Q: The target is a eukaryotic ribulose-phosphate 3-epimerase, with this sequence: MSSATAAKRKHDDASSSSSPSAIISPSLLSCDLSALARDASEMIDLGADWLHMDIMDGHFVPNISFGPPVIASLRKANKEAYLDCHLMVSDPMKWVGPMSKAGASLFTFHIESDMPADGGVDALIASIRESGMNVGVSIKPKTPVSDIAPLLDKVDLVLIMTVEPGFSGQKFMGDCMPKVKEVRDLAPGMDVQVDGGLSPATVDAATEAGANVIVAASAIFGSDDRGGVIQKLRESAERHFPGKAKQ

The starting design is a minibinder of 71 residues: MSGERRRERRALLARLRRFIAEHPDEGGDNLPFTPLQLTRMAYPFRNGNRARVRELMAAFRRENRAEAAAQ

Structure prediction before any mutation:
């Protein structure tokens, strides 16, 4: 097997003309769910860019979180927020219509989920785009980048899970950092998101590897200084993705 | 800090609105985009993906015309 051929192909995906920017996306799964709209508004006021919404169906992962009615309620409360929706669902095609109607901004599906029988993953991506949403693809910690490499010129974002999806309180898996670097090398302009165990203590490993979109949950909501945590995460991401080249 | 983020978002939306004005609806009535449509365009616009922004504009213009005709 030759590794030299893979190293020479990085520029072919540079049809995107901009460098990615630092993006902080707090996961509201760890907020006070009885006061979701209040906590969401606080995140934006404290400087978050996006709101990360974890959709779990009990089949793809052994947990049920929330779905389209909750997304719709949050959209009603905030007309302008970027709703970064992470679909941990076994049949993502089923949810494209409902999530678009609910007001999702980004629909990130897992490559490990069930693809449409007719047209496969390409049909799913087309359906998401035709509904007006942006599209992301995610992989679990043990899933190799090769499973999504053919999709890198077809999606807007790649989510590298740094814990197993569906379980809270897990420690950041540093062994996933080579995958972050691999995606960044293959698609220099890609938005690369990490989710799982991100905090001021772990974020530098991810941003140094090439992640520019940082999801954090308990590190923010478990802190007495939520704004300070958001700022520390942003400072790490901005050291590597300052954003000036974008304009 | 939060004030800086709000100002940056407003500036981004202002730049997006200028970009939209430079690409008027060909043969249409230039119906305004909804806040949801603007937020969906703002992300690829922030990233410099002008091709994706144009795709979204076309799709949302078709959607808005269809909704106006149904009323």

Where does it sit?

A: The binder's first helix lies near target D45 and E238. Its second crosses a surface that includes target E80, Y82, A104 and D191, and its third meets the stretch from target R129 to M133. All structures and outcomes here are computed, and none is confirmed by experiment.

Q: What does E8R do in the first round?

A: Binder E8, in the first helix, has no stable contact with the target. The variant is predicted to bind far worse, so the start remains the working design. No reliable binding pose emerges. The charge reversal may disturb an already arginine-rich helix, but the contacts offer no explanation.

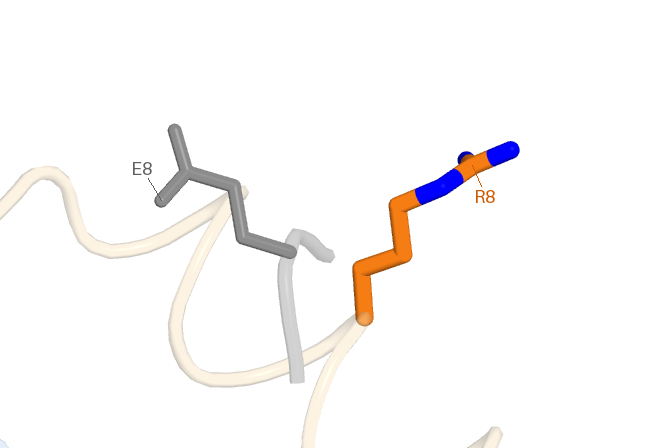
E8R overlaid on the earlier pose, with the old side chain gray and the new one orange; target residues, blue in the close-ups, are too distant to appear here. The close-ups each come from a single predicted structure, whose polar contacts are dashed; the text counts only contacts that most of the models share.

Q: And L56M?

A: Binder L56, in the third helix, rests against target G132. The edit is expected to help and enters the working design. Methionine only grazes target G132 and N134, while binder R40 gains contact with G132 and binder R9 moves its hydrogen bond from the backbone of target E80 to that of A48. The flexible side chain may let its neighbours settle differently.

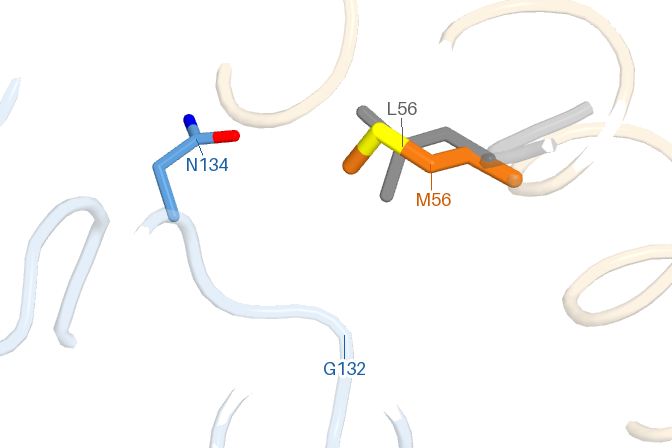
L56M beside target G132 and N134.

Q: What about R9K?

A: In the first helix, binder R9 now hydrogen-bonds to the backbone of target A48. Lysine outperforms it in silico and is kept. It bonds to the backbone of target E80, while binder R46 gains a salt bridge to target D191 and binder R52 a bond to the backbone of target R129. The benefit may be spread across the interface.

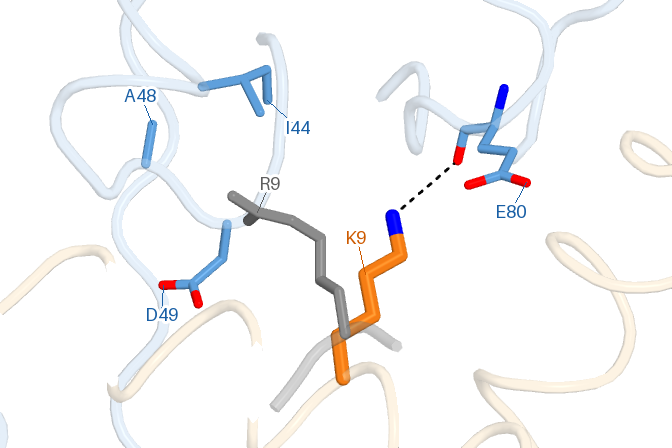
R9K with target A48, D49 and E80.

Q: Suppose that lysine becomes glutamine, K9Q?

A: Binder K9 donates the hydrogen bond to target E80. Predicted binding is about the same, and lysine stays. Glutamine makes no lasting contact, so neither the bond nor the charge seems essential. The previous gain may owe more to removing arginine.

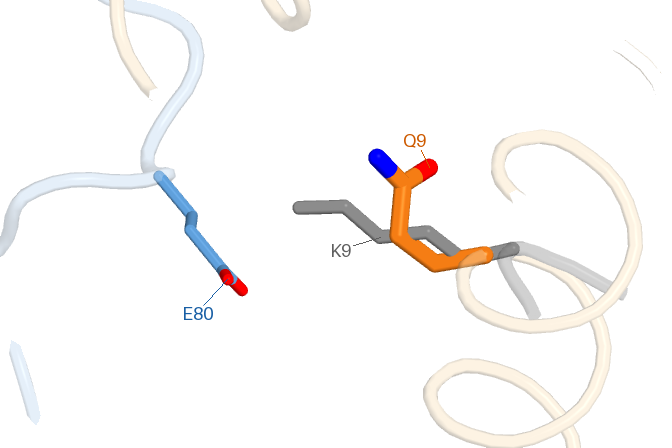
K9Q near target E80.

Q: How does N47R/A59I fare?

A: Binder N47, at the end of the second helix, hydrogen-bonds to target D191, while binder A59, in the third, has no regular partner. The pair gives a better predicted binder, and both edits carry forward. Arginine forms a salt bridge with target D191 and hydrogen bonds involving backbone atoms with target S18 and G189. Isoleucine lies against target E130. Charge pairing or added packing could be responsible, and this round cannot separate them.

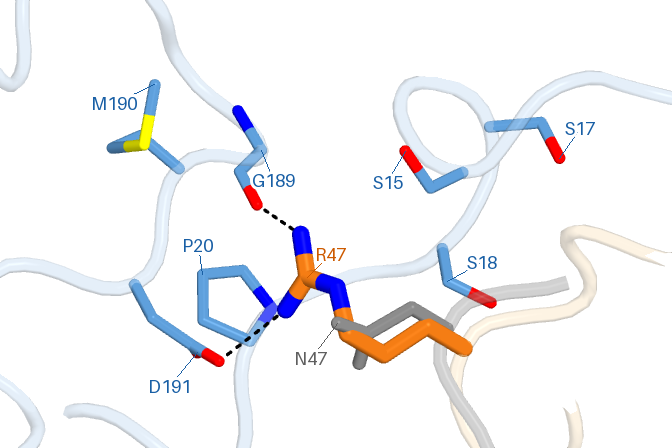
N47R among target S18, G189 and D191.

Q: What happens with F60H?

A: Binder F60, in the third helix, covers target G132. The variant holds level in silico, so the working design keeps phenylalanine. Histidine covers the same glycine, suggesting that either flat ring can lie on this patch of backbone.

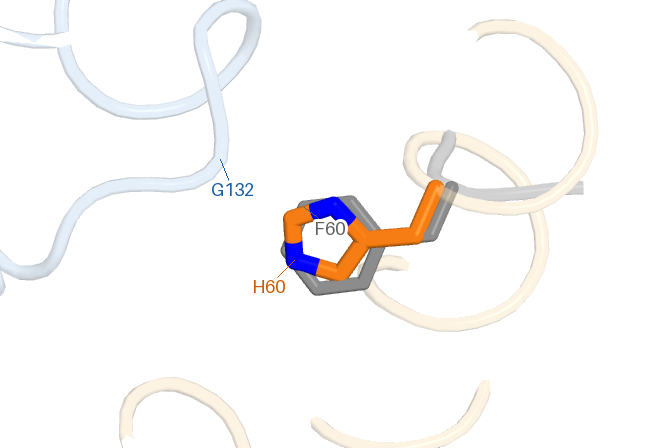
F60H next to target G132.

Q: And R5Y/P35D?

A: Binder R5, in the first helix, touches target G47 and R234 and forms a salt bridge with E238, though the target's positive R234 and K246 are close. Binder P35, in the second helix, leans on target K79. Together the edits are expected to hurt, and they are dropped. Tyrosine touches target D49 but loses the salt bridge, while aspartate still meets K79 but brings negative charge near target E80. Either could explain the decline.

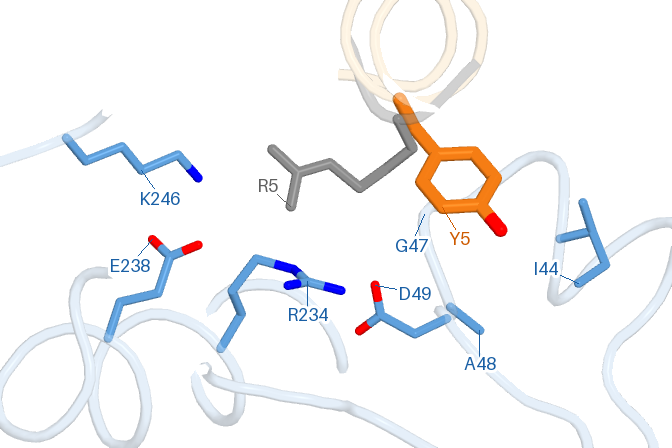
R5Y with target G47, D49, R234 and E238.

Q: What does R50T change?

A: Binder R50, early in the third helix, lies against target D12. The edit makes little difference to predicted binding and is not adopted. Threonine has no consistent target contact, so the contact with this loop appears dispensable.

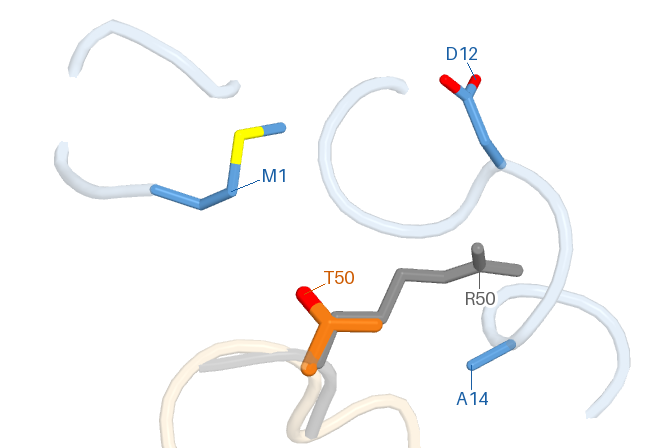
R50T near target D12 and A14.

Q: What about R47M?

A: Binder R47 pairs with target D191 and bonds to target S18 and G189. Methionine performs comparably in silico, and arginine stays. The new residue only brushes those partners and target H11, but binder R46 takes up a salt bridge to D191, which may compensate. The earlier gain from N47R/A59I therefore need not depend on arginine itself.

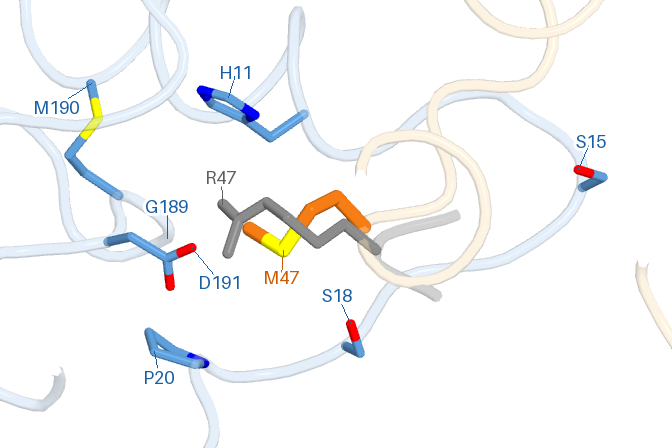
R47M among target H11, S18, G189 and D191.

Q: How does T39H compare?

A: Binder T39, in the second helix, hydrogen-bonds to the backbone of target E80 and nestles against E80 and Y82. The variant is a poorer predicted binder and is set aside. Histidine retains only the packing against E80, and elsewhere the salt bridge from binder R6 to target D45 disappears. The ring may be too bulky to reproduce threonine's close fit.

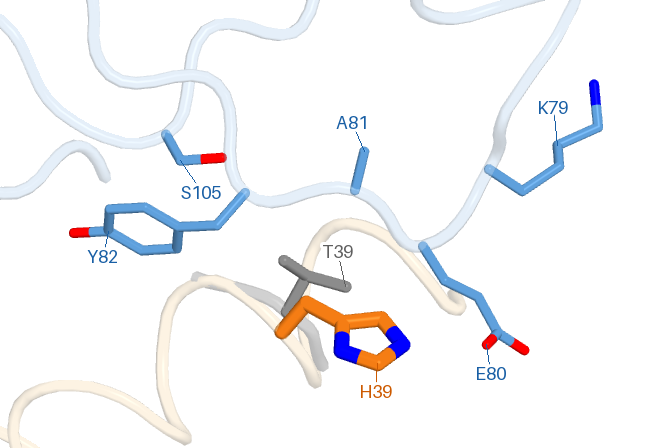
T39H with target E80, A81 and Y82.

Q: And tyrosine at binder position 47, R47Y?

A: The arginine there links to target S18, G189 and D191. This variant underperforms badly in silico, leaving the working design unchanged. It cannot be placed on the target with confidence. Since methionine is tolerated, lost charge alone is an unlikely cause, and a broad, rigid ring may fit poorly between these target loops.

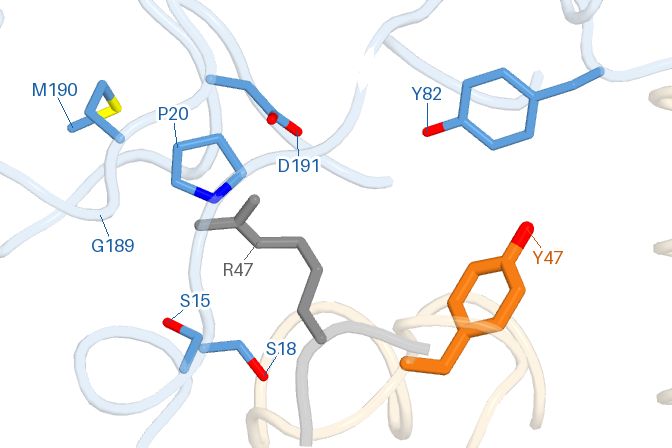
R47Y overlaid on the earlier pose, near target S18, G189 and D191.

Q: What does R40Y do?

A: Binder R40, in the second helix, hydrogen-bonds to the backbone of target S100 and A104, and through its own backbone to target N134. With tyrosine, the design is predicted to bind much worse, so arginine remains. Tyrosine bonds to the backbone of target G103 and A104 and touches S105 and G132, but the binder's first helix loses its bonds to target D45 and E238. Accommodating the ring may shift the whole binder.

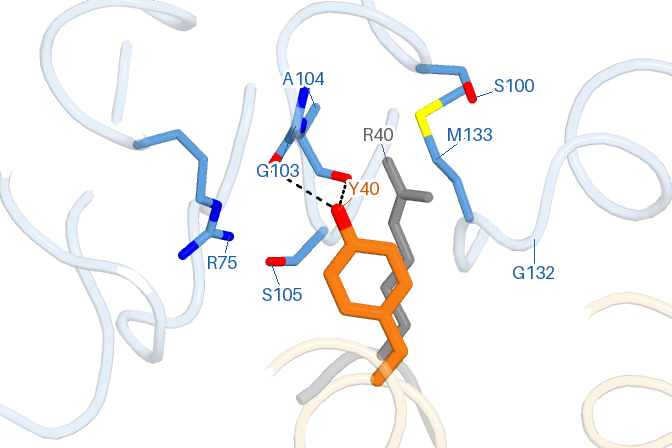
R40Y with target S100, G103, A104, S105 and G132.

Q: What comes of E4D/R52D?

A: Binder E4, in the first helix, just reaches target K246. Binder R52, in the third, lies along target R129 despite their like charges and bonds to the backbone of R129 and M133. The pair underperforms in silico and is not kept. Binder D4 has no stable contact, while binder D52 trades the backbone bonds for a salt bridge to the target's R9 and sits near the negative target D156. That trade is a plausible cause, though neither edit is seen alone.

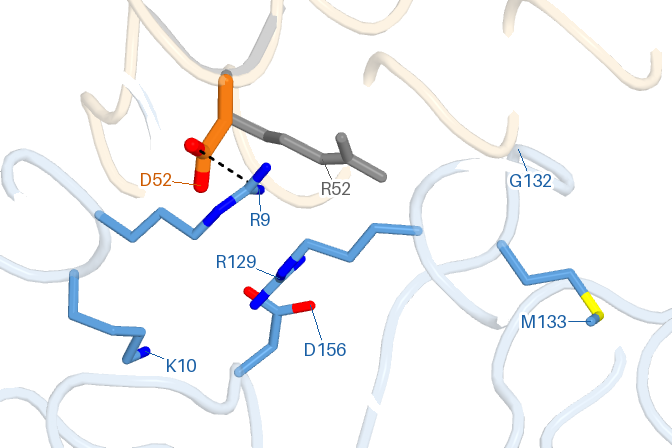
R52D with target R9, R129, M133 and D156.

Q: And R40D?

A: Binder R40 has its hydrogen bonds to target S100, A104 and N134. Aspartate is expected to hurt severely and is rejected. No dependable pose is found. A short, negative side chain cannot donate hydrogen bonds to backbone carbonyls, and together with the tyrosine result this suggests that the site favors arginine's reach and charged tip.

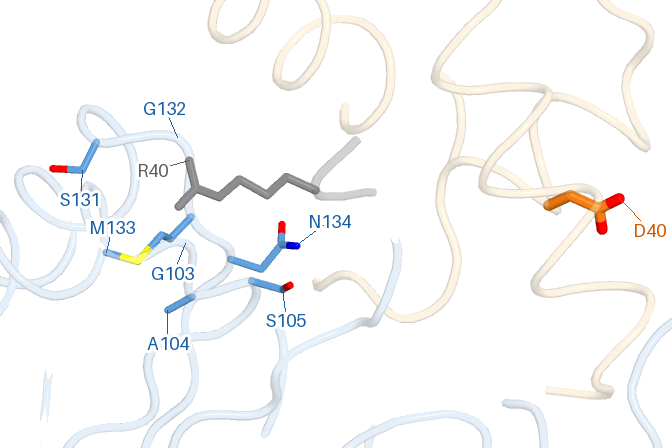
R40D overlaid on the earlier pose, beside target G103, A104 and N134.

Q: What about G48R?

A: Binder G48 sits in the loop between the second and third helices, with no persistent target contact. The result is a far poorer predicted binder, so glycine stays. The pose is too uncertain for contacts to explain this. Glycine may permit a turn that other residues strain to make.

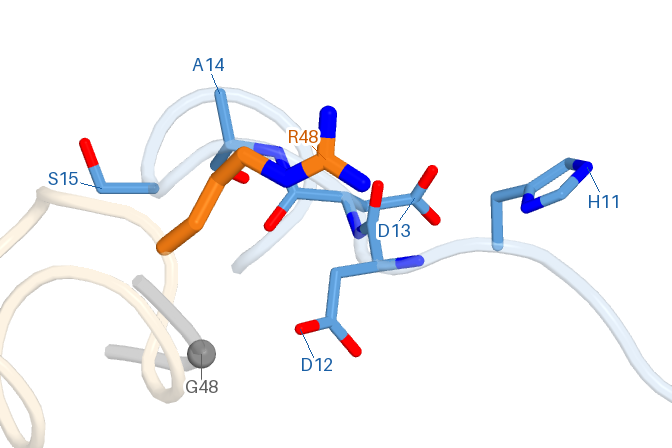
G48R overlaid on the earlier pose, near target H11 through S15.

Q: How does T39N/R50T turn out?

A: Binder T39 bonds to the backbone of target E80 and touches Y82, while binder R50 meets target D12. Predicted binding is essentially unchanged, and neither edit is adopted. Asparagine keeps the E80 bond and Y82 contact, adding bonds to target S105 and the A81 backbone. Binder T50 again lacks a partner. Because R50T alone is neutral, asparagine looks like an acceptable substitute at position 39, although its extra bonds bring no evident gain.

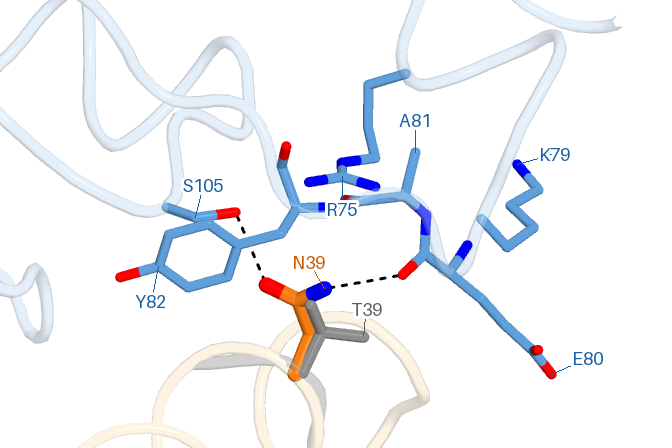
T39N with target E80, A81, Y82 and S105.

Q: Which design comes out best overall?

A: The working design carrying R9K/N47R/L56M/A59I is predicted to bind far better than the start, with a confidently modelled interface. Its sequence is: MSGERRREKRALLARLRRFIAEHPDEGGDNLPFTPLQLTRMAYPFRRGNRARVREMMAIFRRENRAEAAAQ

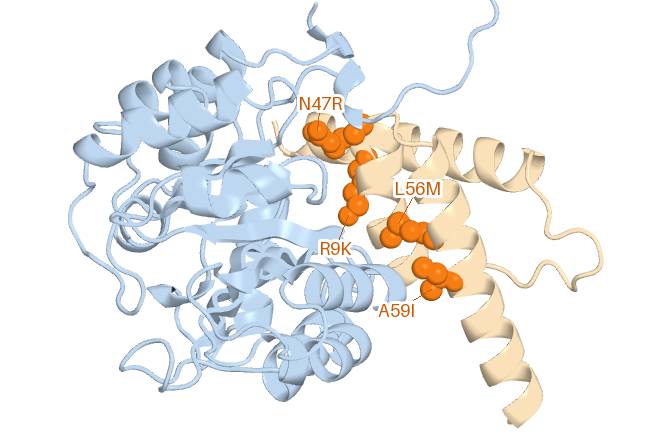
The whole final complex, with the target pale blue, the binder pale orange and the side chains that differ from the start as orange spheres.

Q: What does this target want from a binder?

A: The predictions favor a second helix that hydrogen-bonds to the target's backbone, with arginine at binder position 40 and a compact polar residue, threonine or asparagine, at 39. Binder Y43 lies against target W50 and Y82, though no edit tests it. Binder position 47 accepts a flexible arginine or methionine, with an arginine at 47 or 46 pairing with target D191.

On the binder's flanks, the predictions favor lysine or glutamine at 9, methionine at 56, and either phenylalanine or histidine at 60. Isoleucine at 59 and retention of R5, P35 and R52 have support only from paired edits. The predictions argue against the aromatic rings tried at binder positions 39, 40 and 47, aspartate at 40, and arginine in place of E8 or G48, which seem to matter even without steady target contacts.